The target is a bacterial ferredoxin, with the sequence: MTYVVDEKCIKCKLMDCVEVCPVDCFYEGENMLVIHPDECIDCGVCEPECPIEAIHPDTEENMEKWAEINRVYSEKWPNIKEKKEPPADSKDWENVENKFENYFSEKAG

The starting minibinder has the sequence: GPPSAKELRKYAKARERLERQGLMSAIRMLLEAYRREIRYYERRYREEGDPVYLRDVEHVKRRMEKYVEVIRIILNEEERREFERILADVMSQ

This is the structural model for those sequences.
């Protein structure tokens, strides 16, 4: 039982969620943020703060893949505690489909 | 040490969300969910024997402890007394 970041975050990285997490459990990849499932306290504060609705409870339908992605990369990527400037082109990516298949980067941020 | 100004703003957001959901009822609901998750992994261990489930229990317990810590920070003294009663009740089940 945690929150997870799905592929809508890829290439957007808006970071409103980082500003509100009381336990700082976000981890930063090159083009995506993820939540560490062992650090998340399931408070849900971050979910409504994401303008593109990329954050969901892990119990929501079709979130099993994203729960795994979040676990794997939260163990590899650096912790982020302060919002940075979103990518300059983030708006161009907000409605792009299949971002994980086509654009996901394994590189740390 | 005392929370930084940034941490206090984050805690205020967490409290605001809980208040919209009925502060103490929202807290109880989440504590009960933690308890159910712990029971689920304990049952999986009993049924399947895979020690990964014991590690899952430990992770959920650590998350719950951190949640409890955050709750104690954001509540006033009277609210903390009520919270402690709720916590004891949930954990006794």

All judgments of binding here derive from predicted structures, so structures and outcomes alike are computed rather than measured.

Engineered into the starting binder, which serves as the first working design, the substitution of tyrosine 11 to arginine is predicted to loosen binding. Tyr11, in the binder's first helix, rests against Pro22 of the target, whereas the arginine variant cannot be placed on the target with confidence. Aromatic rings often stack well on proline, and a flexible, charged chain is probably a poor replacement. Tyr11 is kept.

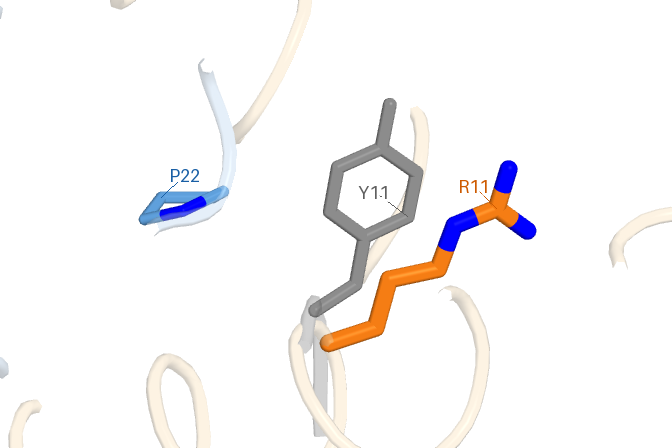
Tyrosine 11 to arginine is shown beside target Pro22, with the old side chain in gray, the new one in orange and the target in blue. Each close-up shows one of several predicted models, with close polar atoms joined by dashes; a bond that most other predictions lack is treated as absent in the text.

Computationally, the binder carrying arginine 63 to lysine binds more favorably than the working design. From the third helix, Arg63 hydrogen-bonds to the backbone of target Met1 and lies against Asp38 and Cys40. Lys63 keeps the Met1 bond and the Asp38 contact, adds hydrogen bonds to the target backbone at Pro37 and Cys40, and forms a salt bridge with Asp42. Its compact ammonium group appears to fit this cluster of oxygen atoms better than the broad guanidinium of arginine. Lys63 is carried forward.

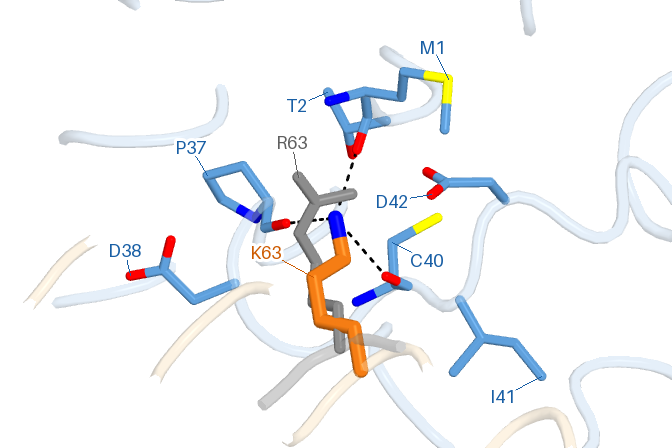
Arginine 63 to lysine is shown among target residues including Met1, Pro37, Asp38, Cys40 and Asp42.

All told, the alanine 33 to glutamate variant is expected to bind about as well as the working design. Either side chain at this second-helix position touches target Met1, and the added carboxylate finds no partner. Elsewhere, binder Glu37 comes close to the like-charged Asp42 of the target, with no evident net cost. Ala33 stays.

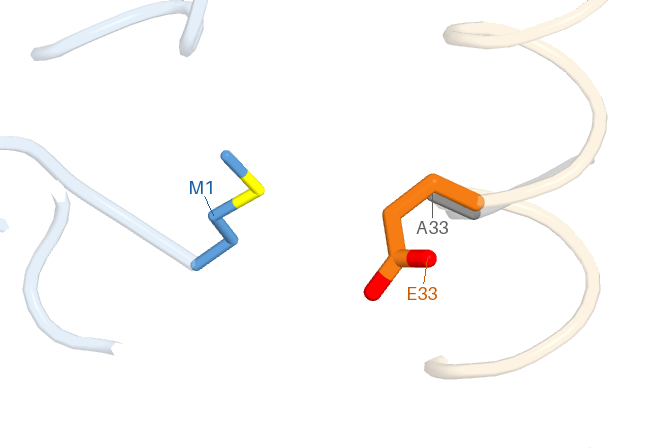
Alanine 33 to glutamate is shown next to target Met1.

With tyrosine 34 changed to valine, predicted engagement of the target wanes sharply. Tyr34 extends from the second helix to touch target Met1 and hydrogen-bond to the backbone of Ile41, while Val34 makes no consistent contact. Valine is short and has no hydroxyl, so the loss plausibly reflects both reach and hydrogen bonding. The working design retains Tyr34.

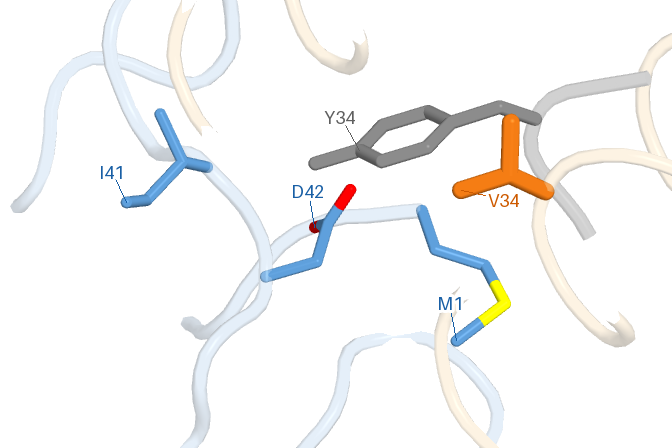
Tyrosine 34 to valine is shown with target Met1, Ile41 and Asp42.

Introduced into the working design, lysine 10 to isoleucine greatly loosens modelled binding. Lys10, in the first helix, forms a salt bridge with target Asp24, hydrogen-bonds to the backbones of Val18 and Lys81, and runs alongside Glu19, Val20 and Cys21. Isoleucine can offer neither the charge nor the hydrogen bonds, which may be why the variant has no reliable bound arrangement. The substitution is set aside.

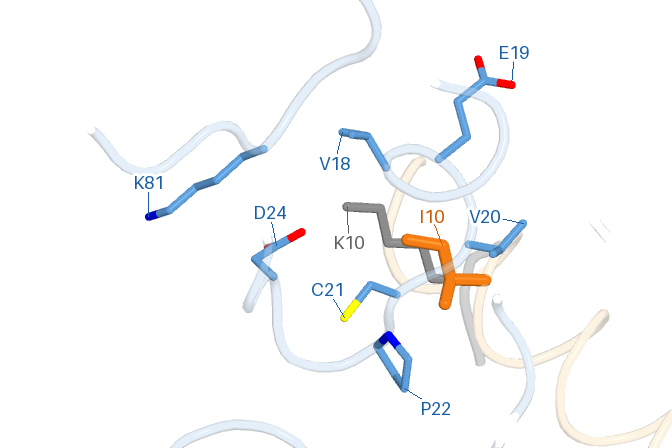
Lysine 10 to isoleucine is overlaid on the earlier design's pose, near target Val18 through Pro22, Asp24 and Lys81.

The binder carrying lysine 63 to glutamine is computed to bind far less favorably than the working design. Lys63 links the target backbone at Met1, Pro37 and Cys40 with the side chain of Asp42, but with glutamine the binder's placement becomes uncertain. A neutral amide can donate hydrogen bonds but cannot form a salt bridge. Since arginine also fares better than glutamine, positive charge seems important here, and Lys63 remains.

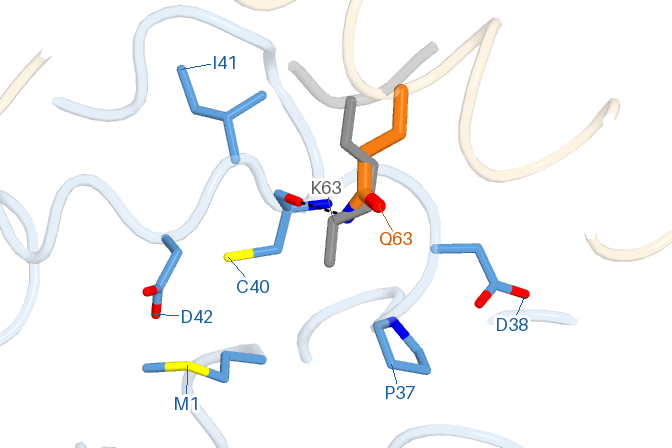
Lysine 63 to glutamine is shown with target Met1, Pro37, Asp38 and Cys40 through Asp42.

Overall, the arginine 17 to phenylalanine variant is predicted to bind more strongly. Arg17, in the first helix, lies over target Gly44 and Val45, with a hydrogen bond to the Gly44 backbone and a salt bridge to Glu47. Phe17 gives up both polar interactions but covers Pro48 as well as Gly44 and Val45. This largely nonpolar patch seems to suit a flat ring better than a charged group that is costly to take out of water. The gain comes even though binder Lys10 and Ala33 lose touch with target Val20 and Met1, respectively, and binder Glu37 approaches target Asp42. Phe17 joins the working design.

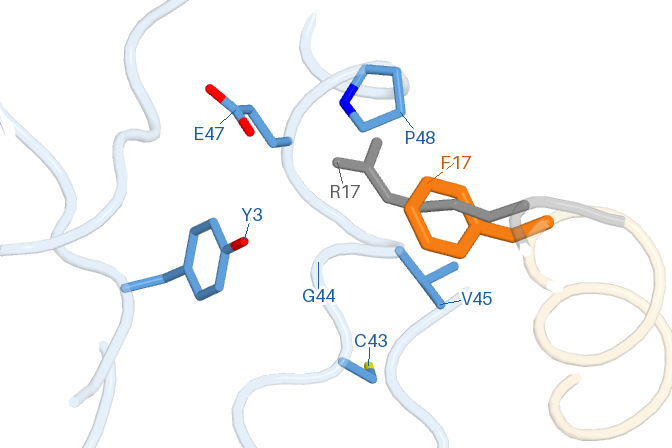
Arginine 17 to phenylalanine is shown with target residues including Gly44, Val45, Glu47 and Pro48.

Computed engagement of the target by the tyrosine 67 to histidine variant falls steeply. Tyr67, in the third helix, sits against target Ile41. His67 keeps that contact, adds a hydrogen bond to the Ile41 backbone and touches Cys43, while binder Val70 also meets Ile41. However, binder Lys10 loses its bond to target Val18, and binder Leu30 and Glu37 draw away from target Asp42. A smaller, more polar ring may seat the binder less well despite the added local contacts. Tyr67 is retained.

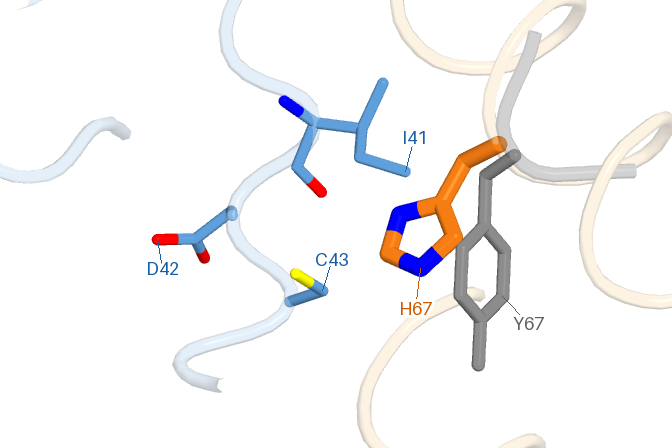
Tyrosine 67 to histidine is shown beside target Ile41, Asp42 and Cys43.

Built into the working design, tyrosine 11 to phenylalanine is predicted to loosen binding greatly. Phe11 still lies on target Pro22, as Tyr11 does, but the binder shifts on the target. The two residues differ only by a hydroxyl, which suggests that this group matters, yet the contacts do not explain why. The working design is unchanged.

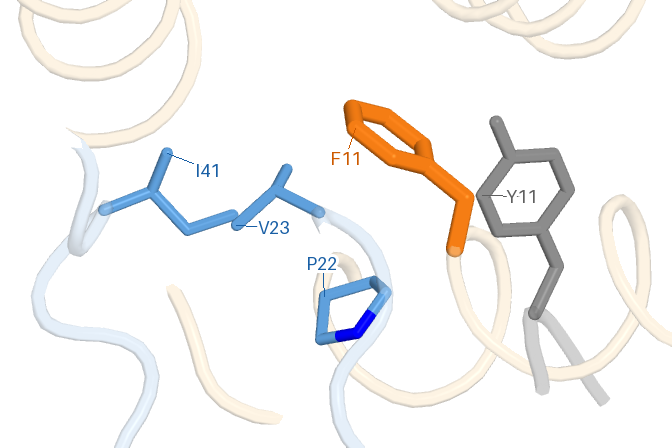
Tyrosine 11 to phenylalanine is shown with target Pro22, Val23 and Ile41.

Computationally, the binder carrying tyrosine 67 to phenylalanine binds comparably to the working design. Both rings rest on target Ile41, and binder Ala14 gains a contact with target Pro22. Here the hydroxyl appears dispensable, and together with the histidine trial this points to a need for a large, mostly nonpolar ring. With no clear gain, Tyr67 stays.

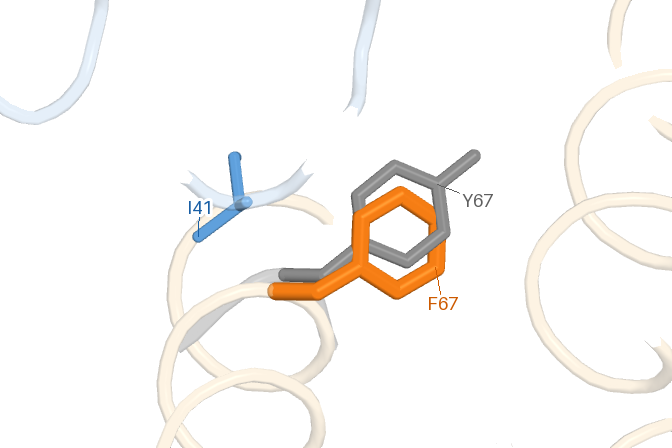
Tyrosine 67 to phenylalanine is shown against target Ile41.

On balance, the lysine 6 to arginine variant is expected to bind more strongly. Lys6, early in the first helix, contacts only target Glu82, with which it forms a salt bridge. Arg6 bridges to both Asp24 and Glu82, lies against target Lys81 and hydrogen-bonds to its backbone. The wide guanidinium can serve several partners at once, which probably outweighs its nearness to the positive charge of Lys81. Arg6 is carried forward.

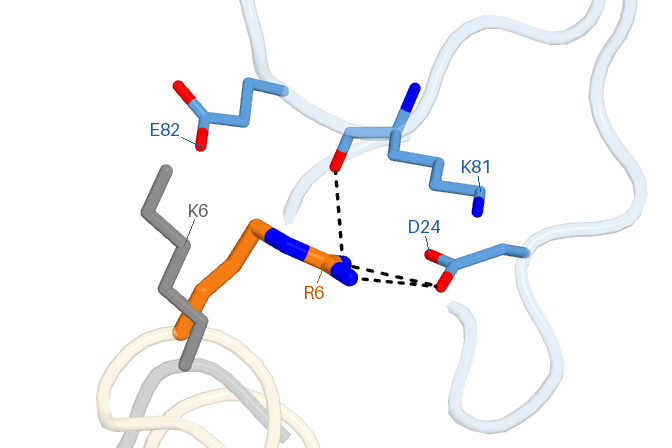
Lysine 6 to arginine is shown with target Asp24, Lys81 and Glu82.

Modelled engagement of the target by the tyrosine 11 to tryptophan variant drops sharply. Where Tyr11 touches only target Pro22, Trp11 also reaches Val23 and Ile41 and hydrogen-bonds to the Pro22 backbone. The binder shifts, however, and although its Lys10 and Lys13 gain contacts, its Arg6 loses the salt bridge to target Asp24 and no longer rests on Lys81. The larger ring may be accommodated only at the expense of the overall fit. Tyr11 is again kept.

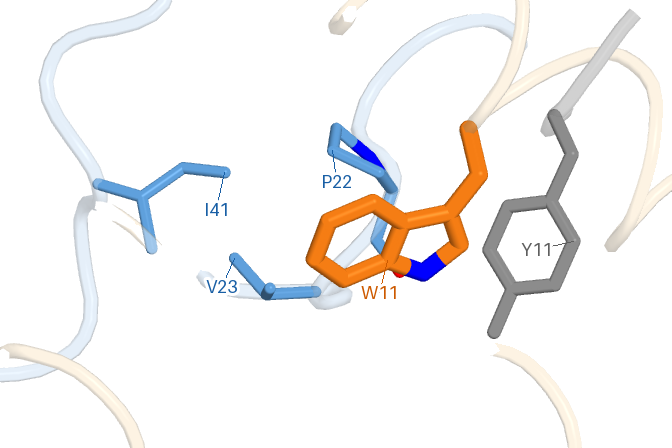
Tyrosine 11 to tryptophan is shown with target Pro22, Val23 and Ile41.

Placed in the working design, valine 70 to glutamate loosens predicted binding. Val70, in the third helix, only grazes target Pro22 and Val23. The variant adopts a different pose, in which Glu70 lies near the like-charged Glu49 of the target. A carboxylate is probably unwelcome beside the original nonpolar patch, and the new arrangement offers it no better partner. Val70 remains.

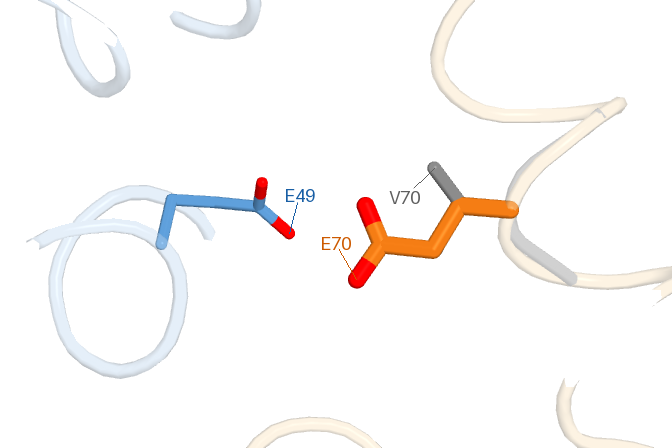
Valine 70 to glutamate is shown near target Glu49, with the old binder overlaid on the new pose.

The binder carrying lysine 10 to histidine is computed to bind far less favorably than the working design. His10 makes none of the lysine's contacts with target Val18, Asp24 or Lys81, and in a shifted pose it touches and hydrogen-bonds to Glu49 instead. Binder Lys63 also loses its salt bridge to target Asp42. Shorter and mostly uncharged, histidine seems unable to hold the lysine's site, and it is not adopted.

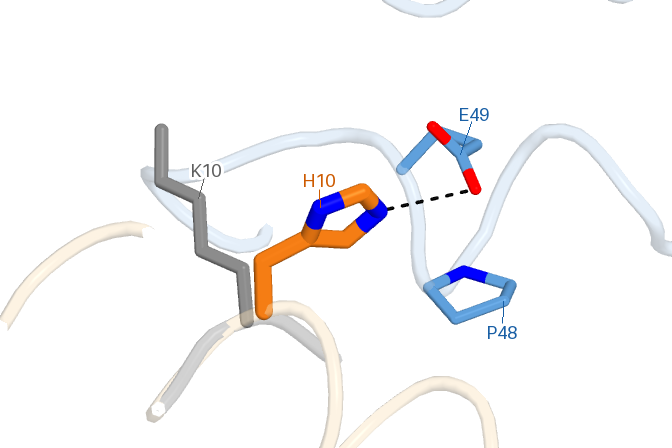
Lysine 10 to histidine is shown with target Pro48 and Glu49, with the old binder overlaid on the new pose.

All told, the phenylalanine 17 to tyrosine variant is predicted to bind much as the working design does. Both rings cover target Gly44, Val45 and Pro48, and the added hydroxyl makes no new interaction. The ring itself therefore appears to supply what this patch needs. Phe17 is kept.

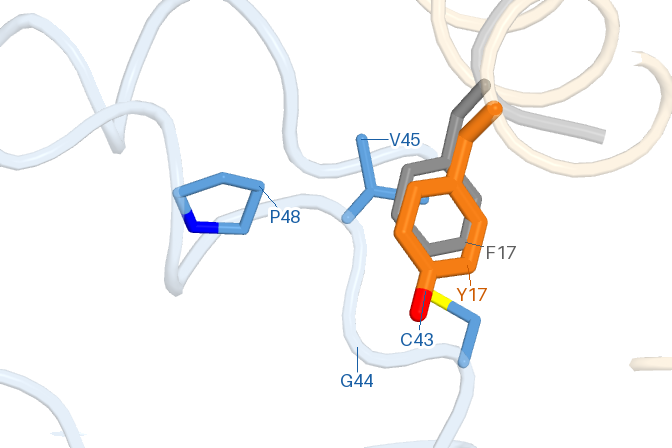
Phenylalanine 17 to tyrosine is shown over target Cys43, Gly44, Val45 and Pro48.

With phenylalanine 17 changed to methionine, computed engagement of the target wanes. Met17 still touches target Val45 and Pro48 and reaches Glu49, but it leaves Gly44 uncovered. Glycine exposes a flat stretch of backbone, which a rigid ring probably covers better than a flexible chain, so nonpolar character alone seems insufficient. The working design retains Phe17.

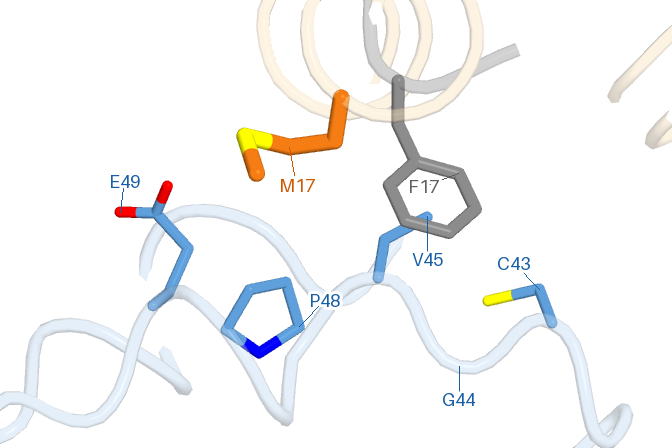
Phenylalanine 17 to methionine is shown with target Cys43 through Val45, Pro48 and Glu49.

Engineered into the working design, lysine 10 to valine is expected to loosen binding severely. No dependable pose emerges for the variant, whose side chain cannot reproduce the salt bridge to target Asp24 or the hydrogen bonds to Val18 and Lys81. As with isoleucine and histidine, the likely cause is the absence of a long chain ending in a positive charge. Lys10 stays.

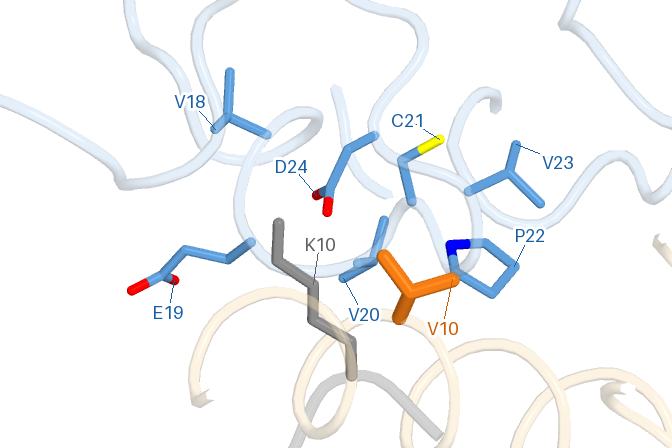
Lysine 10 to valine is overlaid on the earlier design's pose, beside target Val18 through Asp24.

Computationally, the binder carrying alanine 14 to leucine binds more favorably than the working design. Ala14, in the first helix, scarcely reaches target Val45, whereas Leu14 settles against Pro22 and Cys43. The larger nonpolar side chain presumably fills space that alanine leaves open between these two loop segments of the target. Leu14 is carried forward.

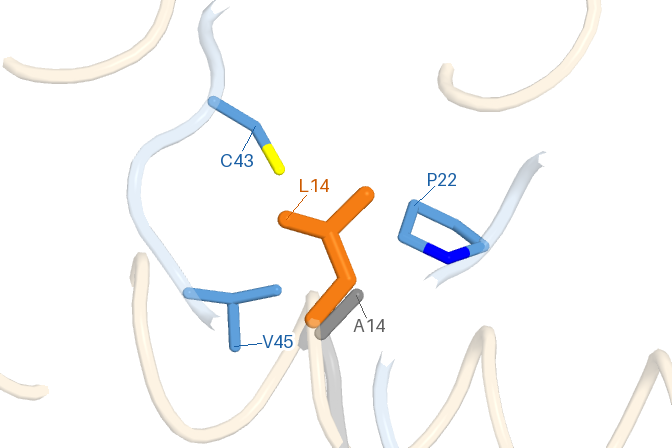
Alanine 14 to leucine is shown with target Pro22, Cys43 and Val45.

Overall, the glutamate 37 to proline variant is predicted to bind far more weakly. Glu37, in the second helix, hydrogen-bonds to the backbone of target Met1 despite lying near the like-charged Asp42, and the proline variant cannot be positioned reliably. Proline removes that bond and also tends to disrupt helices, two possible causes that this trial cannot separate. Glu37 is retained.

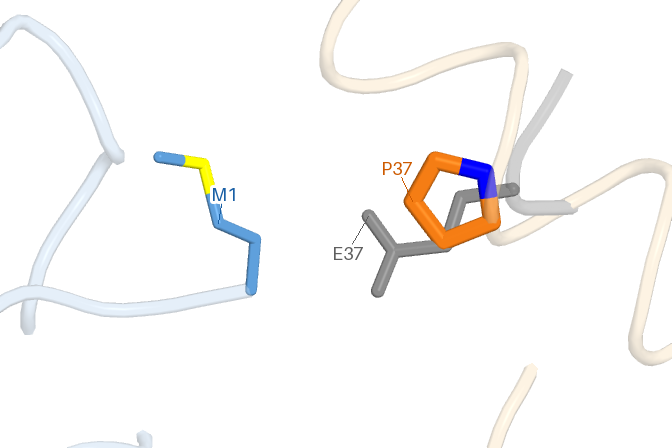
Glutamate 37 to proline is overlaid on the earlier design's pose, next to target Met1.

The best design in the series combines lysine 6 to arginine, alanine 14 to leucine, arginine 17 to phenylalanine and arginine 63 to lysine. It is predicted to bind far better than the starting binder, and its interface is modelled with confidence. Its sequence is: GPPSARELRKYAKLREFLERQGLMSAIRMLLEAYRREIRYYERRYREEGDPVYLRDVEHVKRKMEKYVEVIRIILNEEERREFERILADVMSQ

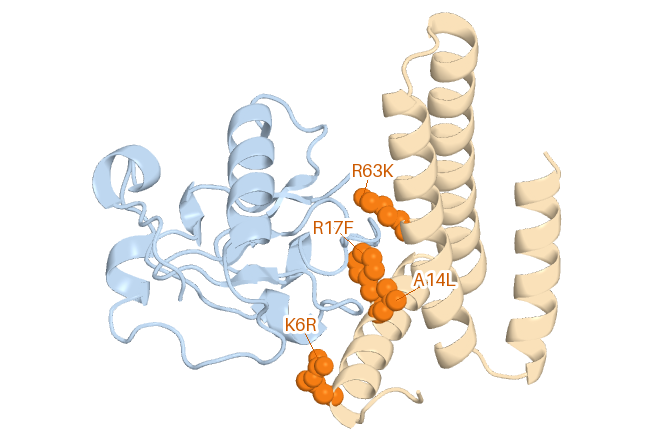
The whole final complex is shown with the target in pale blue, the binder in pale orange and the side chains that differ from the start as orange spheres.

Against this ferredoxin, the predictions favor a binder with two positively charged anchors supported by nonpolar packing. At one anchor, binder Lys10 and Arg6 engage target Asp24 and the region around Lys81 and Glu82. At the other, binder Lys63 meets target Asp42 and the backbones of Met1, Pro37 and Cys40. The shape of the charged group matters too, since arginine is preferred at position 6 and lysine at position 63.

For packing, the predictions favor leucine at binder position 14 against target Pro22 and Cys43, and phenylalanine or tyrosine both at position 17, over target Gly44 and Val45, and at position 67, on target Ile41. Binder position 11 is stricter, as neither phenylalanine nor tryptophan can stand in for tyrosine. Binder Tyr34 and Glu37, which hydrogen-bond to the target backbone, are worth preserving, though each is compared with only one alternative, while position 33 tolerates glutamate without benefit.

The predictions disfavor removing the charge at binder position 10 or 63, trading the ring at 17 for a flexible chain, and placing valine at 34, proline at 37, histidine at 67 or glutamate at 70. They also caution against judging a side chain by its own contacts alone, because new local interactions can come with losses elsewhere in the interface.